# Shaping a minibinder for a PaaI family thioesterase

The target is a PaaI family thioesterase from Actinacidiphila oryziradicis, and the binder is a 64-residue miniprotein. All structures and outcomes here come from computer modelling, not from experiments.

Target sequence: MSFDLISVTAGSAVFELTPDEYHYNPIGSVHGGVYATLLDSAAGCAVHSLLPAGVRYTSLDLTVKFLRPVTTDTGQLLSTGTVTHLGKRTALTEAKLTDKDGRLLATAISSCLIIRD

Starting binder: SRLTIRISSENLFAAMDIALDRIRRFQEVKGDEEKIREVMEDFRREMEKFEKENPATYSLEYEP

Modelled complex:
């Protein structure tokens, strides 16, 4: 799976991709792992955009709500991550998966541990 | 004020690192037009080097 484009602003990131459905490949058409990867990448990038150089982070959790399936008609997907809280040692993010018309396909919340050396 | 960086590339995660560094530096110099311009110019120079080995397209959007 390769993303087509990223858009990054401080505290927010958008990943765009168009899944290939014609090939019934190992990830399947509704595989939860695909949703999680899309949402986690956007959430992590959003957090990273607010951290100073040399400061790392690690994801602690990701909770996903699935609202609509991805089908042959869905087309391009957008995964949008936004930081909702940035603390000294933790960050909280929200992420959304939408289609090209803005319909919500899934939501997520995530927490990260900030590692300051 | 706000800086948005968009990138498309087959090596997207390497390009992402370039973008993230400049978004962070923009936040540090927010309110200083000369330093903001320097961040944007530095991004363009780094992308020029990146593009020699990694086909890419990009844009910057700066909103004062």
């Amino acid at each position: 799976m390769s993303f087509d484009l990223i858009s990054v602003t401080a505290g927010s990131a958008v990943f765009e991709l168009t899944p290939d459905e014609y090939h019934y490949n190992p990830i399947g058409s509704v595989h939860g792992g695909v949703y999680a990867t899309l949402l986690d990448s956007a959430a992590g990038c959003a957090v990273h955009s607010l951290l100073p150089a040399g400061v790392r982070y690690t994801s602690l959790d990701l909770t996903v709500k699935f609202l609509r399936p991805v089908t042959t008609d869905t087309g391009q997907l957008l995964s949008t991550g936004t930081v909702t809280h940035l603390g000294k040692r933790t960050a909280l993010t929200e992420a959304k998966l939408t289609d090209k018309d803005g319909r919500l396909l899934a939501t997520a919340i995530s927490s990260c541990l900030i590692i300051r050396d | 004020s706000r800086l948005t960086i968009r990138i498309s590339s087959e090596n997207l995660f390497a390009a992402m690192d370039i973008a993230l560094d400049r978004i962070r530096r923009f936040q540090e110099v927010k309110g200083d037009e000369e330093k903001i311009r320097e961040v944007m110019e530095d991004f363009r120079r780094e992308m020029e080097k990146f593009e020699k080995e990694n086909p890419a397209t990009y844009s910057l959007e700066y909103e004062p």

The binder's first strand lies alongside a target strand, with backbone hydrogen bonds joining its Ile5 and Ile7 to the target's Val8 and Ile6, respectively. Its first helix covers the neighboring surface, from target Phe3 and Phe15, past the helix bearing Cys45, His48 and Ser49, to Pro52 and Ala10.

Each round makes replacements in the baseline, the best binder so far, and is judged against it.

## Round 1: Leu20Trp and Gln27Met

In the binder's helix, Leu20 rests against target His48 and Ser49, and Gln27 against target Ala10. Replacing both is computed to be strongly unfavorable, and the model cannot place the binder with confidence. Tryptophan may be too bulky beside the target helix, but either change could be responsible.

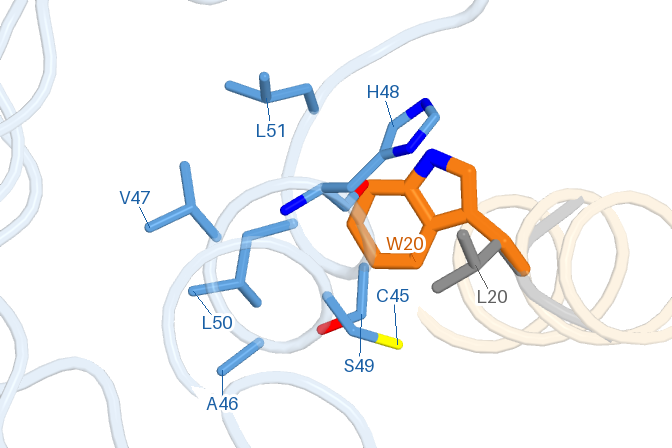
Leu20Trp overlaid on the baseline pose near target His48 and Ser49, with the old side chain gray, the new one orange and target residues blue. The close-ups each come from a single predicted structure, whose polar contacts are dashed; some don't hold up in repeat predictions, and the text doesn't count them.

## Round 2: Ile7Asp

The binder's Ile7 pairs its backbone with target Ile6. With aspartate here, predicted affinity decreases sharply and no reliable pose emerges. Although the bond uses backbone atoms, the side chain can still matter: aspartate forms strands poorly, and it may also be repelled by the target's nearby Asp4.

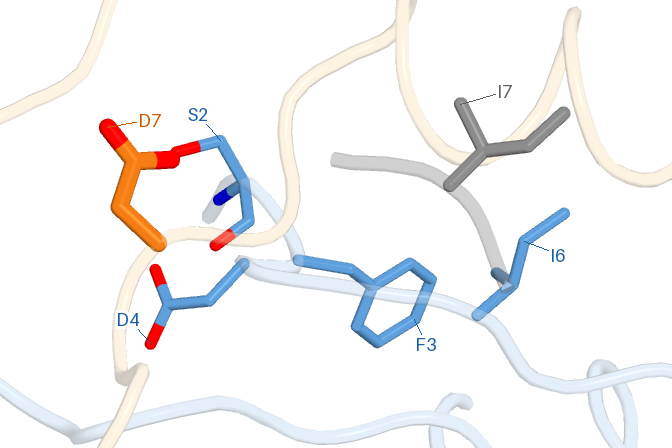
Ile7Asp overlaid on the baseline pose, with target Phe3, Asp4 and Ile6.

## Round 3: Ile5Ser and Met16Phe

Ile5 bonds to the backbone of target Val8, while Met16 reaches from the binder's helix to target Ile6 and Cys45. The variant is expected to be a much weaker binder, and its placement is uncertain. Serine could loosen the strand, or a rigid ring could fit poorly where methionine bends.

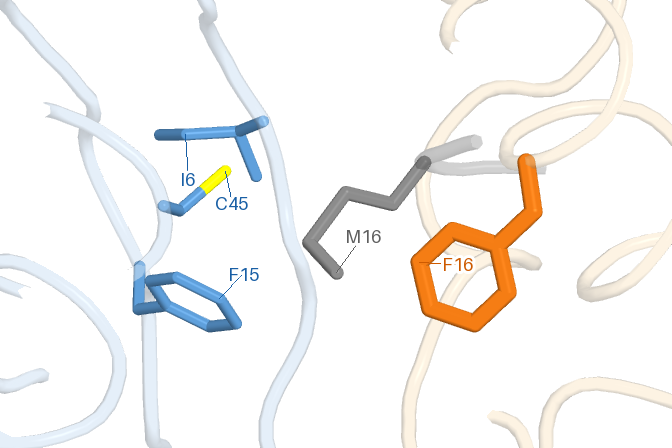
Met16Phe among target Ile6, Phe15 and Cys45.

## Round 4: Arg24Tyr

The binder's helical Arg24 hydrogen-bonds to the backbone of target Leu51 and leans on Leu51 and Pro52. Tyrosine is predicted to boost binding greatly, and this variant becomes the baseline.

The hydrogen bond disappears, as does binder Ser8's packing against target Leu5, but the ring covers target Leu50 as well as Leu51 and Pro52. A broad aromatic face probably suits this nonpolar patch better than a flexible, charged chain.

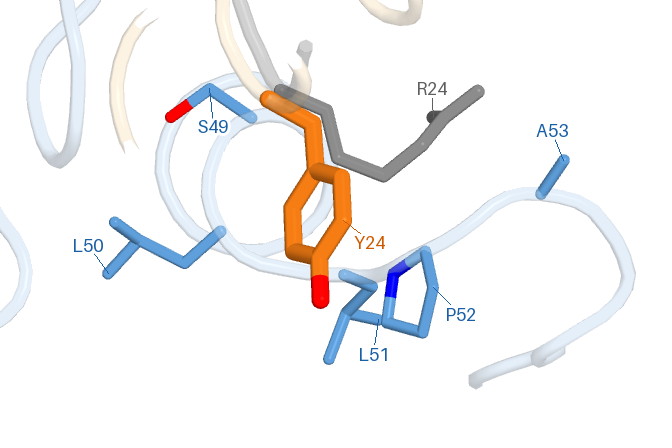
Arg24Tyr beside target Leu50, Leu51 and Pro52.

## Round 5: Ser8Asp

At the end of the binder's strand, Ser8 hydrogen-bonds to the backbone of target Asp4. Aspartate is computed to be highly unfavorable. It only grazes target Ser2 and Asp4, the binder shifts, and its Arg2 stops packing against target Thr9. The likely cost is a lost hydrogen bond, compounded by bringing like charges together.

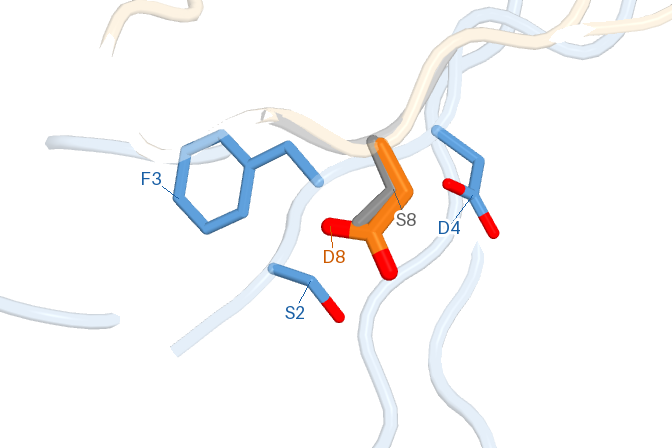
Ser8Asp near target Ser2, Phe3 and Asp4, with the old binder laid onto the new pose.

## Round 6: Tyr24Leu and Gln27Arg

The binder's Tyr24 covers target Leu50, Leu51 and Pro52, and its Gln27 meets target Ala10. Predicted affinity decreases steeply with this pair, leaving no trustworthy pose. Leucine may cover too little of the patch, though arginine's length and charge could equally be at fault.

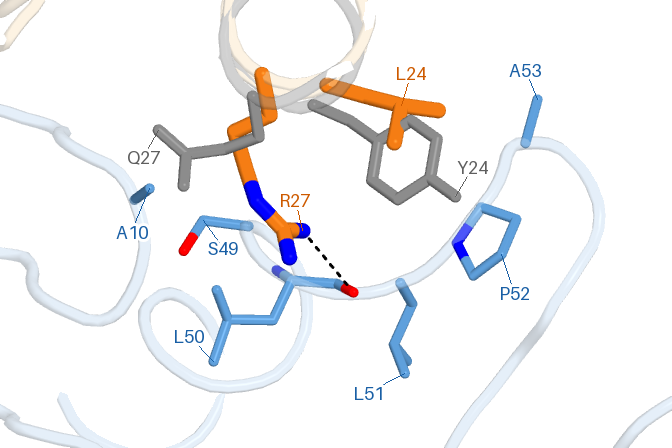
Tyr24Leu and Gln27Arg with target Ala10, Leu50, Leu51 and Pro52.

## Round 7: Ile7Val and Asp17Met

Ile7 pairs with target Ile6, while the binder's helical Asp17 only brushes target His48. Together, the replacements are predicted to boost binding, and both join Tyr24 in the baseline.

Val7 keeps the backbone bond, and Met17 settles against His48. The binder's Arg6 and Ser8 gain packing on target Leu5, while its Arg2 loses packing on target Thr9. Valine's branched shape suits a strand and methionine can reach the histidine ring, but their contributions cannot be separated.

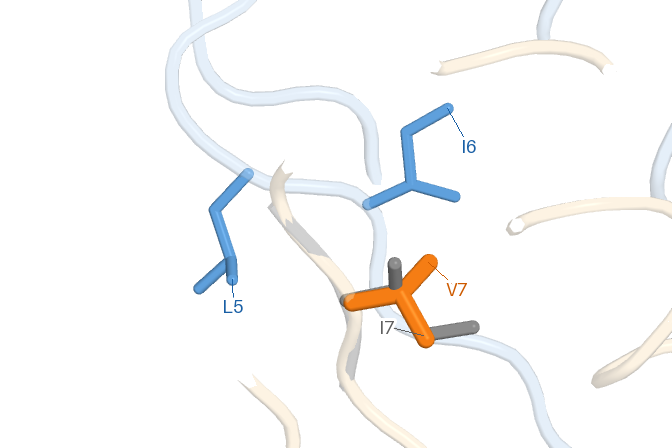
Ile7Val next to target Leu5 and Ile6.

## Round 8: Tyr24Arg

This replacement returns the original residue to the spot where Tyr24 covers target Leu50, Leu51 and Pro52. It is predicted to diminish binding. Arginine recovers its hydrogen bond to Leu51's backbone but gives up Leu50, again suggesting that nonpolar coverage is worth more here than that bond.

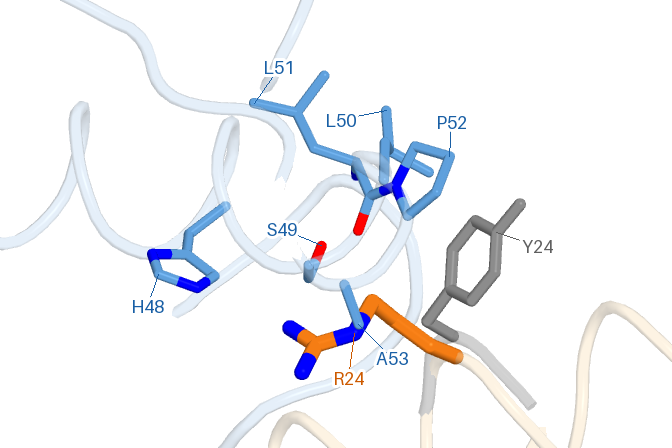
Tyr24Arg beside target Leu50, Leu51 and Pro52.

## Round 9: Arg2Pro and Tyr24Gln

Arg2, early in the binder's strand, now scarcely reaches target Thr9, while Tyr24 lies over target Leu50 through Pro52. A far weaker binder is expected, and the model settles on no dependable pose. Glutamine lacks the aromatic face and proline can distort a strand, so both are suspects.

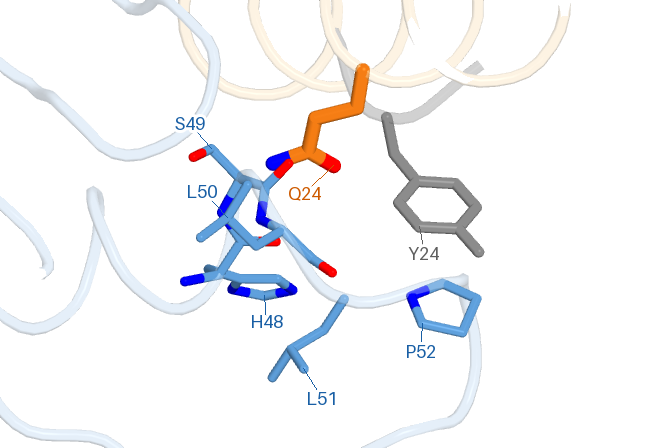
Tyr24Gln overlaid on the baseline pose near target Leu50, Leu51 and Pro52.

## Round 10: Leu3Phe

The binder's Leu3 makes a backbone hydrogen bond to target Thr9. Phenylalanine is computed to be very unfavorable, with no convincing placement. That contact does not explain the result, though a larger ring might disturb the binder's own packing.

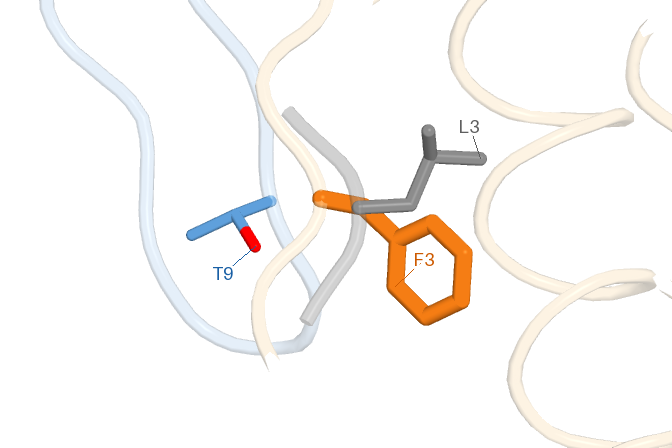
Leu3Phe overlaid on the baseline pose near target Thr9.

## Round 11: Arg6Ala

The binder's Arg6 lies against Leu5 and Ser7 on the target strand. Trimming it to alanine is predicted to diminish binding severely, and the pose becomes unreliable. Arginine's long side chain probably supplies cross-strand packing that a methyl group cannot.

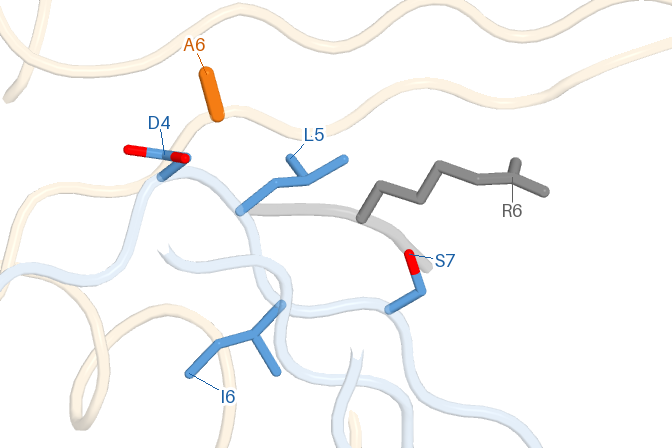
Arg6Ala overlaid on the baseline pose, with target Leu5 and Ser7.

## Round 12: Ser8Arg

The binder's Ser8 bonds to the backbone of target Asp4 and nestles against target Leu5. With arginine, predicted affinity decreases markedly and the binder's position is unresolved. Since both charges fare badly here, serine's small size and hydroxyl probably matter more than charge pairing with Asp4.

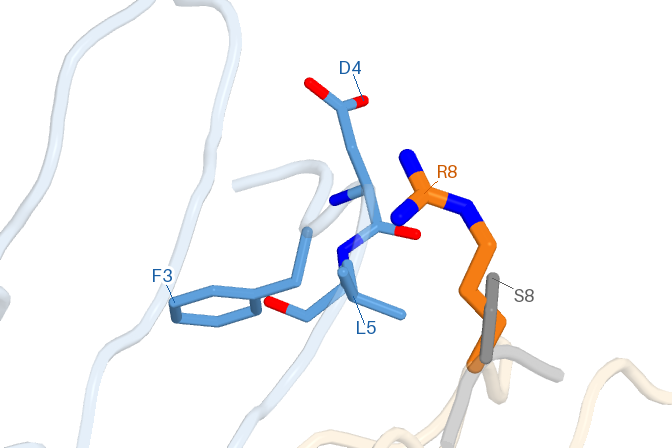
Ser8Arg overlaid on the baseline pose near target Phe3, Asp4 and Leu5.

## Round 13: Gln27Ala

Gln27 extends from the binder's helix to target Ala10. The alanine variant is expected to be a much weaker binder and has no well-defined pose. Alanine suits helices, so lost reach toward Ala10 is a likelier cause than a damaged helix.

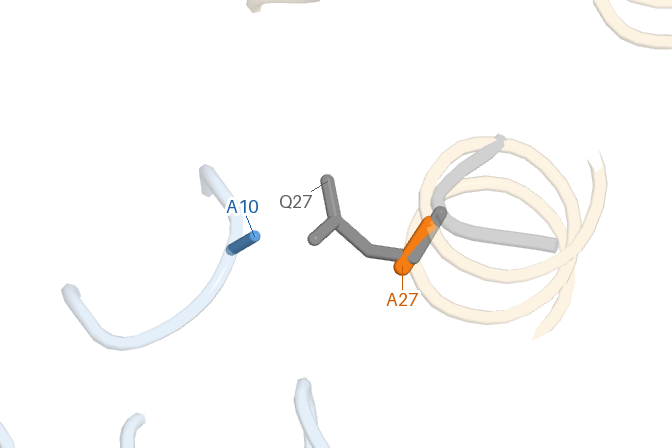
Gln27Ala overlaid on the baseline pose near target Ala10.

## Round 14: Ile5Trp and Tyr24Asp

The binder's Ile5 pairs with target Val8, and its Tyr24 covers target Leu50 through Pro52. This combination is computed to be strongly unfavorable, and the model cannot say where it sits. Tryptophan may crowd the strand, aspartate may be too short and polar for the patch, or both.

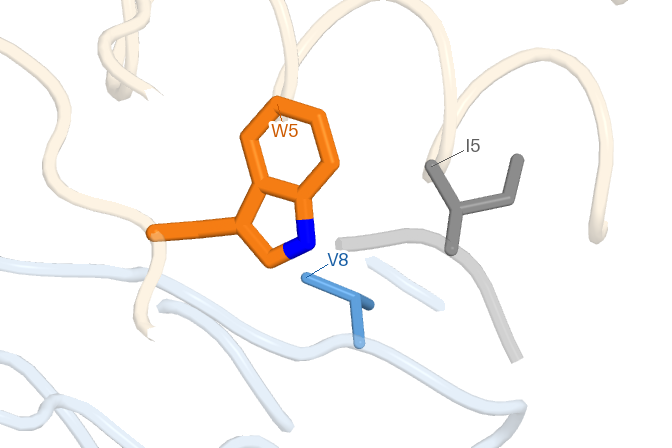
Ile5Trp overlaid on the baseline pose near target Val8.

## Round 15: Arg6Lys and Ile23Met

Arg6 contacts target Leu5 and Ser7, while the binder's helical Ile23 sits against target Val8, Thr9 and Ala10. Predicted affinity decreases substantially.

Both new residues keep the same partners. Elsewhere, the binder's Thr4 gains packing on target Thr9, and its Leu3 loses the backbone hydrogen bond to that residue. The strand may be sitting less well, but the contacts do not fully explain so large a drop.

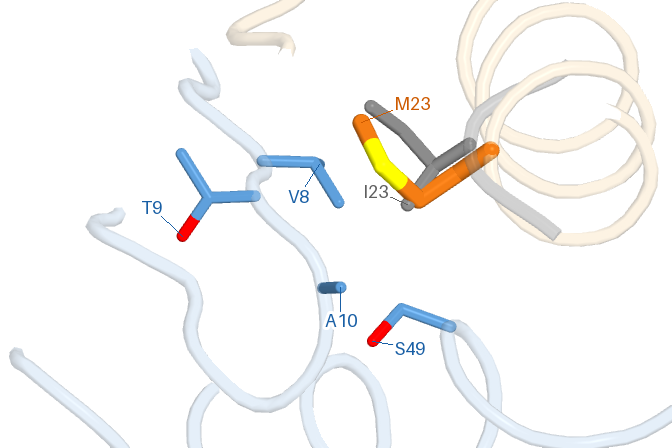
Ile23Met against target Val8, Thr9 and Ala10.

## Round 16: Met16Gln

The binder's Met16 fits against target Ile6 and Cys45. Glutamine is predicted to diminish binding greatly, and no credible pose remains. The side chains are similar in length, which points to polarity: an amide probably finds few hydrogen-bond partners on this hydrophobic surface.

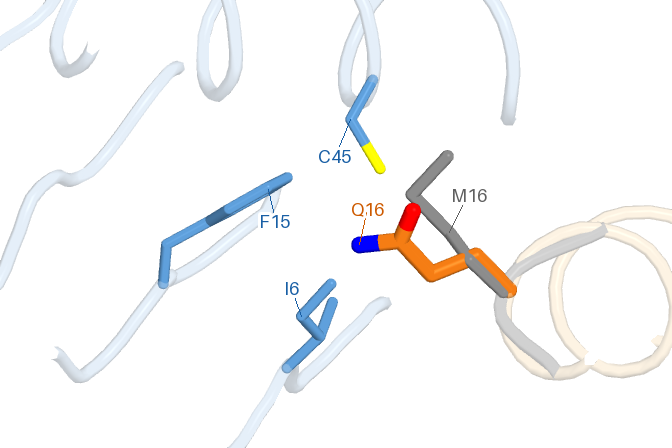
Met16Gln overlaid on the baseline pose among target Ile6, Phe15 and Cys45.

## Round 17: Leu20Met

In the current baseline, Leu20 bridges Val8 on the target strand and Cys45, His48 and Ser49 on the target helix. Methionine is expected to make a far weaker binder. It keeps the helix contacts but loses Val8, suggesting that leucine's compact, branched shape fills this space better.

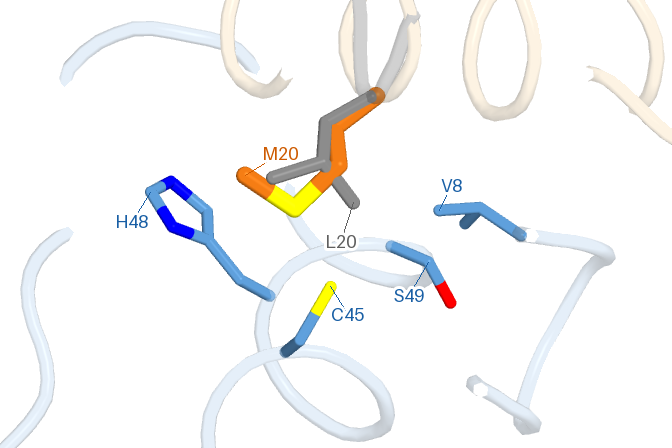
Leu20Met with target Val8, Cys45, His48 and Ser49.

## Round 18: Arg6Lys and Ile23Gln

The binder's Arg6 rests on target Leu5 and Ser7, and its Ile23 on target Val8 through Ala10. The pair is computed to be highly unfavorable, and the pose is left in doubt. Glutamine may be too polar beside Val8, but Lys6 also appears in round 15 and could account for both results.

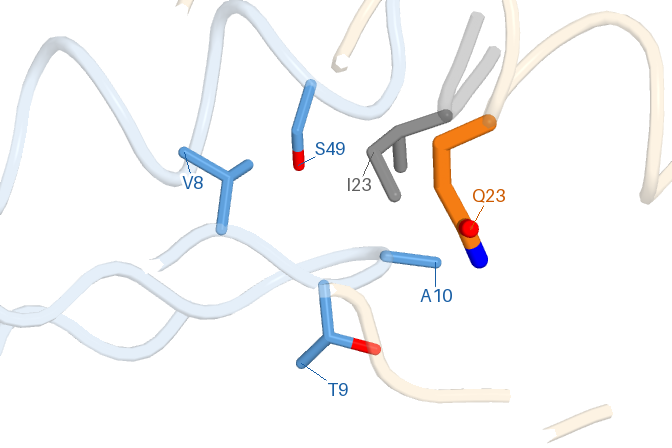
Ile23Gln overlaid on the baseline pose near target Val8, Thr9 and Ala10.

## Round 19: Leu12Pro

Near the start of the binder's helix, Leu12 touches target Phe3 and Ile6. With proline, predicted affinity increases, and the replacement is kept.

Pro12 contacts only Phe3. The binder's Phe13 gains packing on that same ring, while its Ser8 loses packing on target Leu5. Proline is often comfortable in a helix's first turn, and it may stiffen this end so that both residues meet Phe3 well.

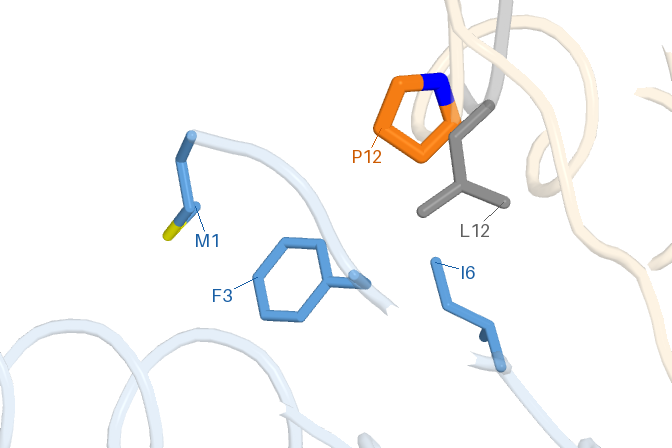
Leu12Pro near target Met1, Phe3 and Ile6.

## What this target wants from a binder

The best design carries Ile7Val, Leu12Pro, Asp17Met and Arg24Tyr. It is expected to be a much stronger binder than the starting design, and its interface is modelled with confidence.

Final binder: SRLTIRVSSENPFAAMMIALDRIYRFQEVKGDEEKIREVMEDFRREMEKFEKENPATYSLEYEP

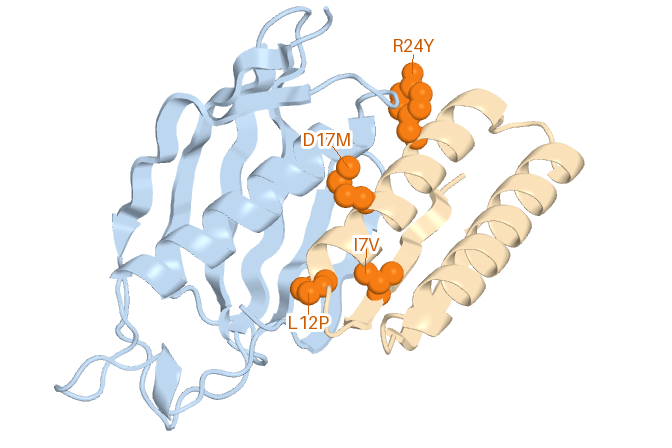
The final complex, with the target pale blue, the binder pale orange and side chains that differ from the start as orange spheres.

The predictions favor a binder strand paired with the target from Asp4 to Thr9. Binder positions 5 and 7 make the backbone-to-backbone bonds and hold branched, strand-forming residues. Around them, the preferred binder residues are Leu3, a long Arg6 across target Leu5 and Ser7, and a small Ser8 bonding to target Asp4's backbone.

On the binder's helix, the predictions favor mostly nonpolar side chains of particular shapes. Pro12 and Phe13 meet target Phe3, and Met16 fits against target Ile6, Phe15 and Cys45. Leu20 sits on the target helix, Ile23 on target Val8 through Ala10, and Gln27 reaches target Ala10. Met17 against target His48 is plausible, though never tested alone. The clearest gain comes from aromatic Tyr24 over target Leu50, Leu51 and Pro52.

In the binder, the predictions argue against aspartate at 7, aspartate or arginine at 8, phenylalanine at 3, a polar amide at 16, and trimming 6 or 27 to alanine. Even methionine for leucine at 20 is computed to be very costly, so shape appears to matter here alongside hydrophobicity.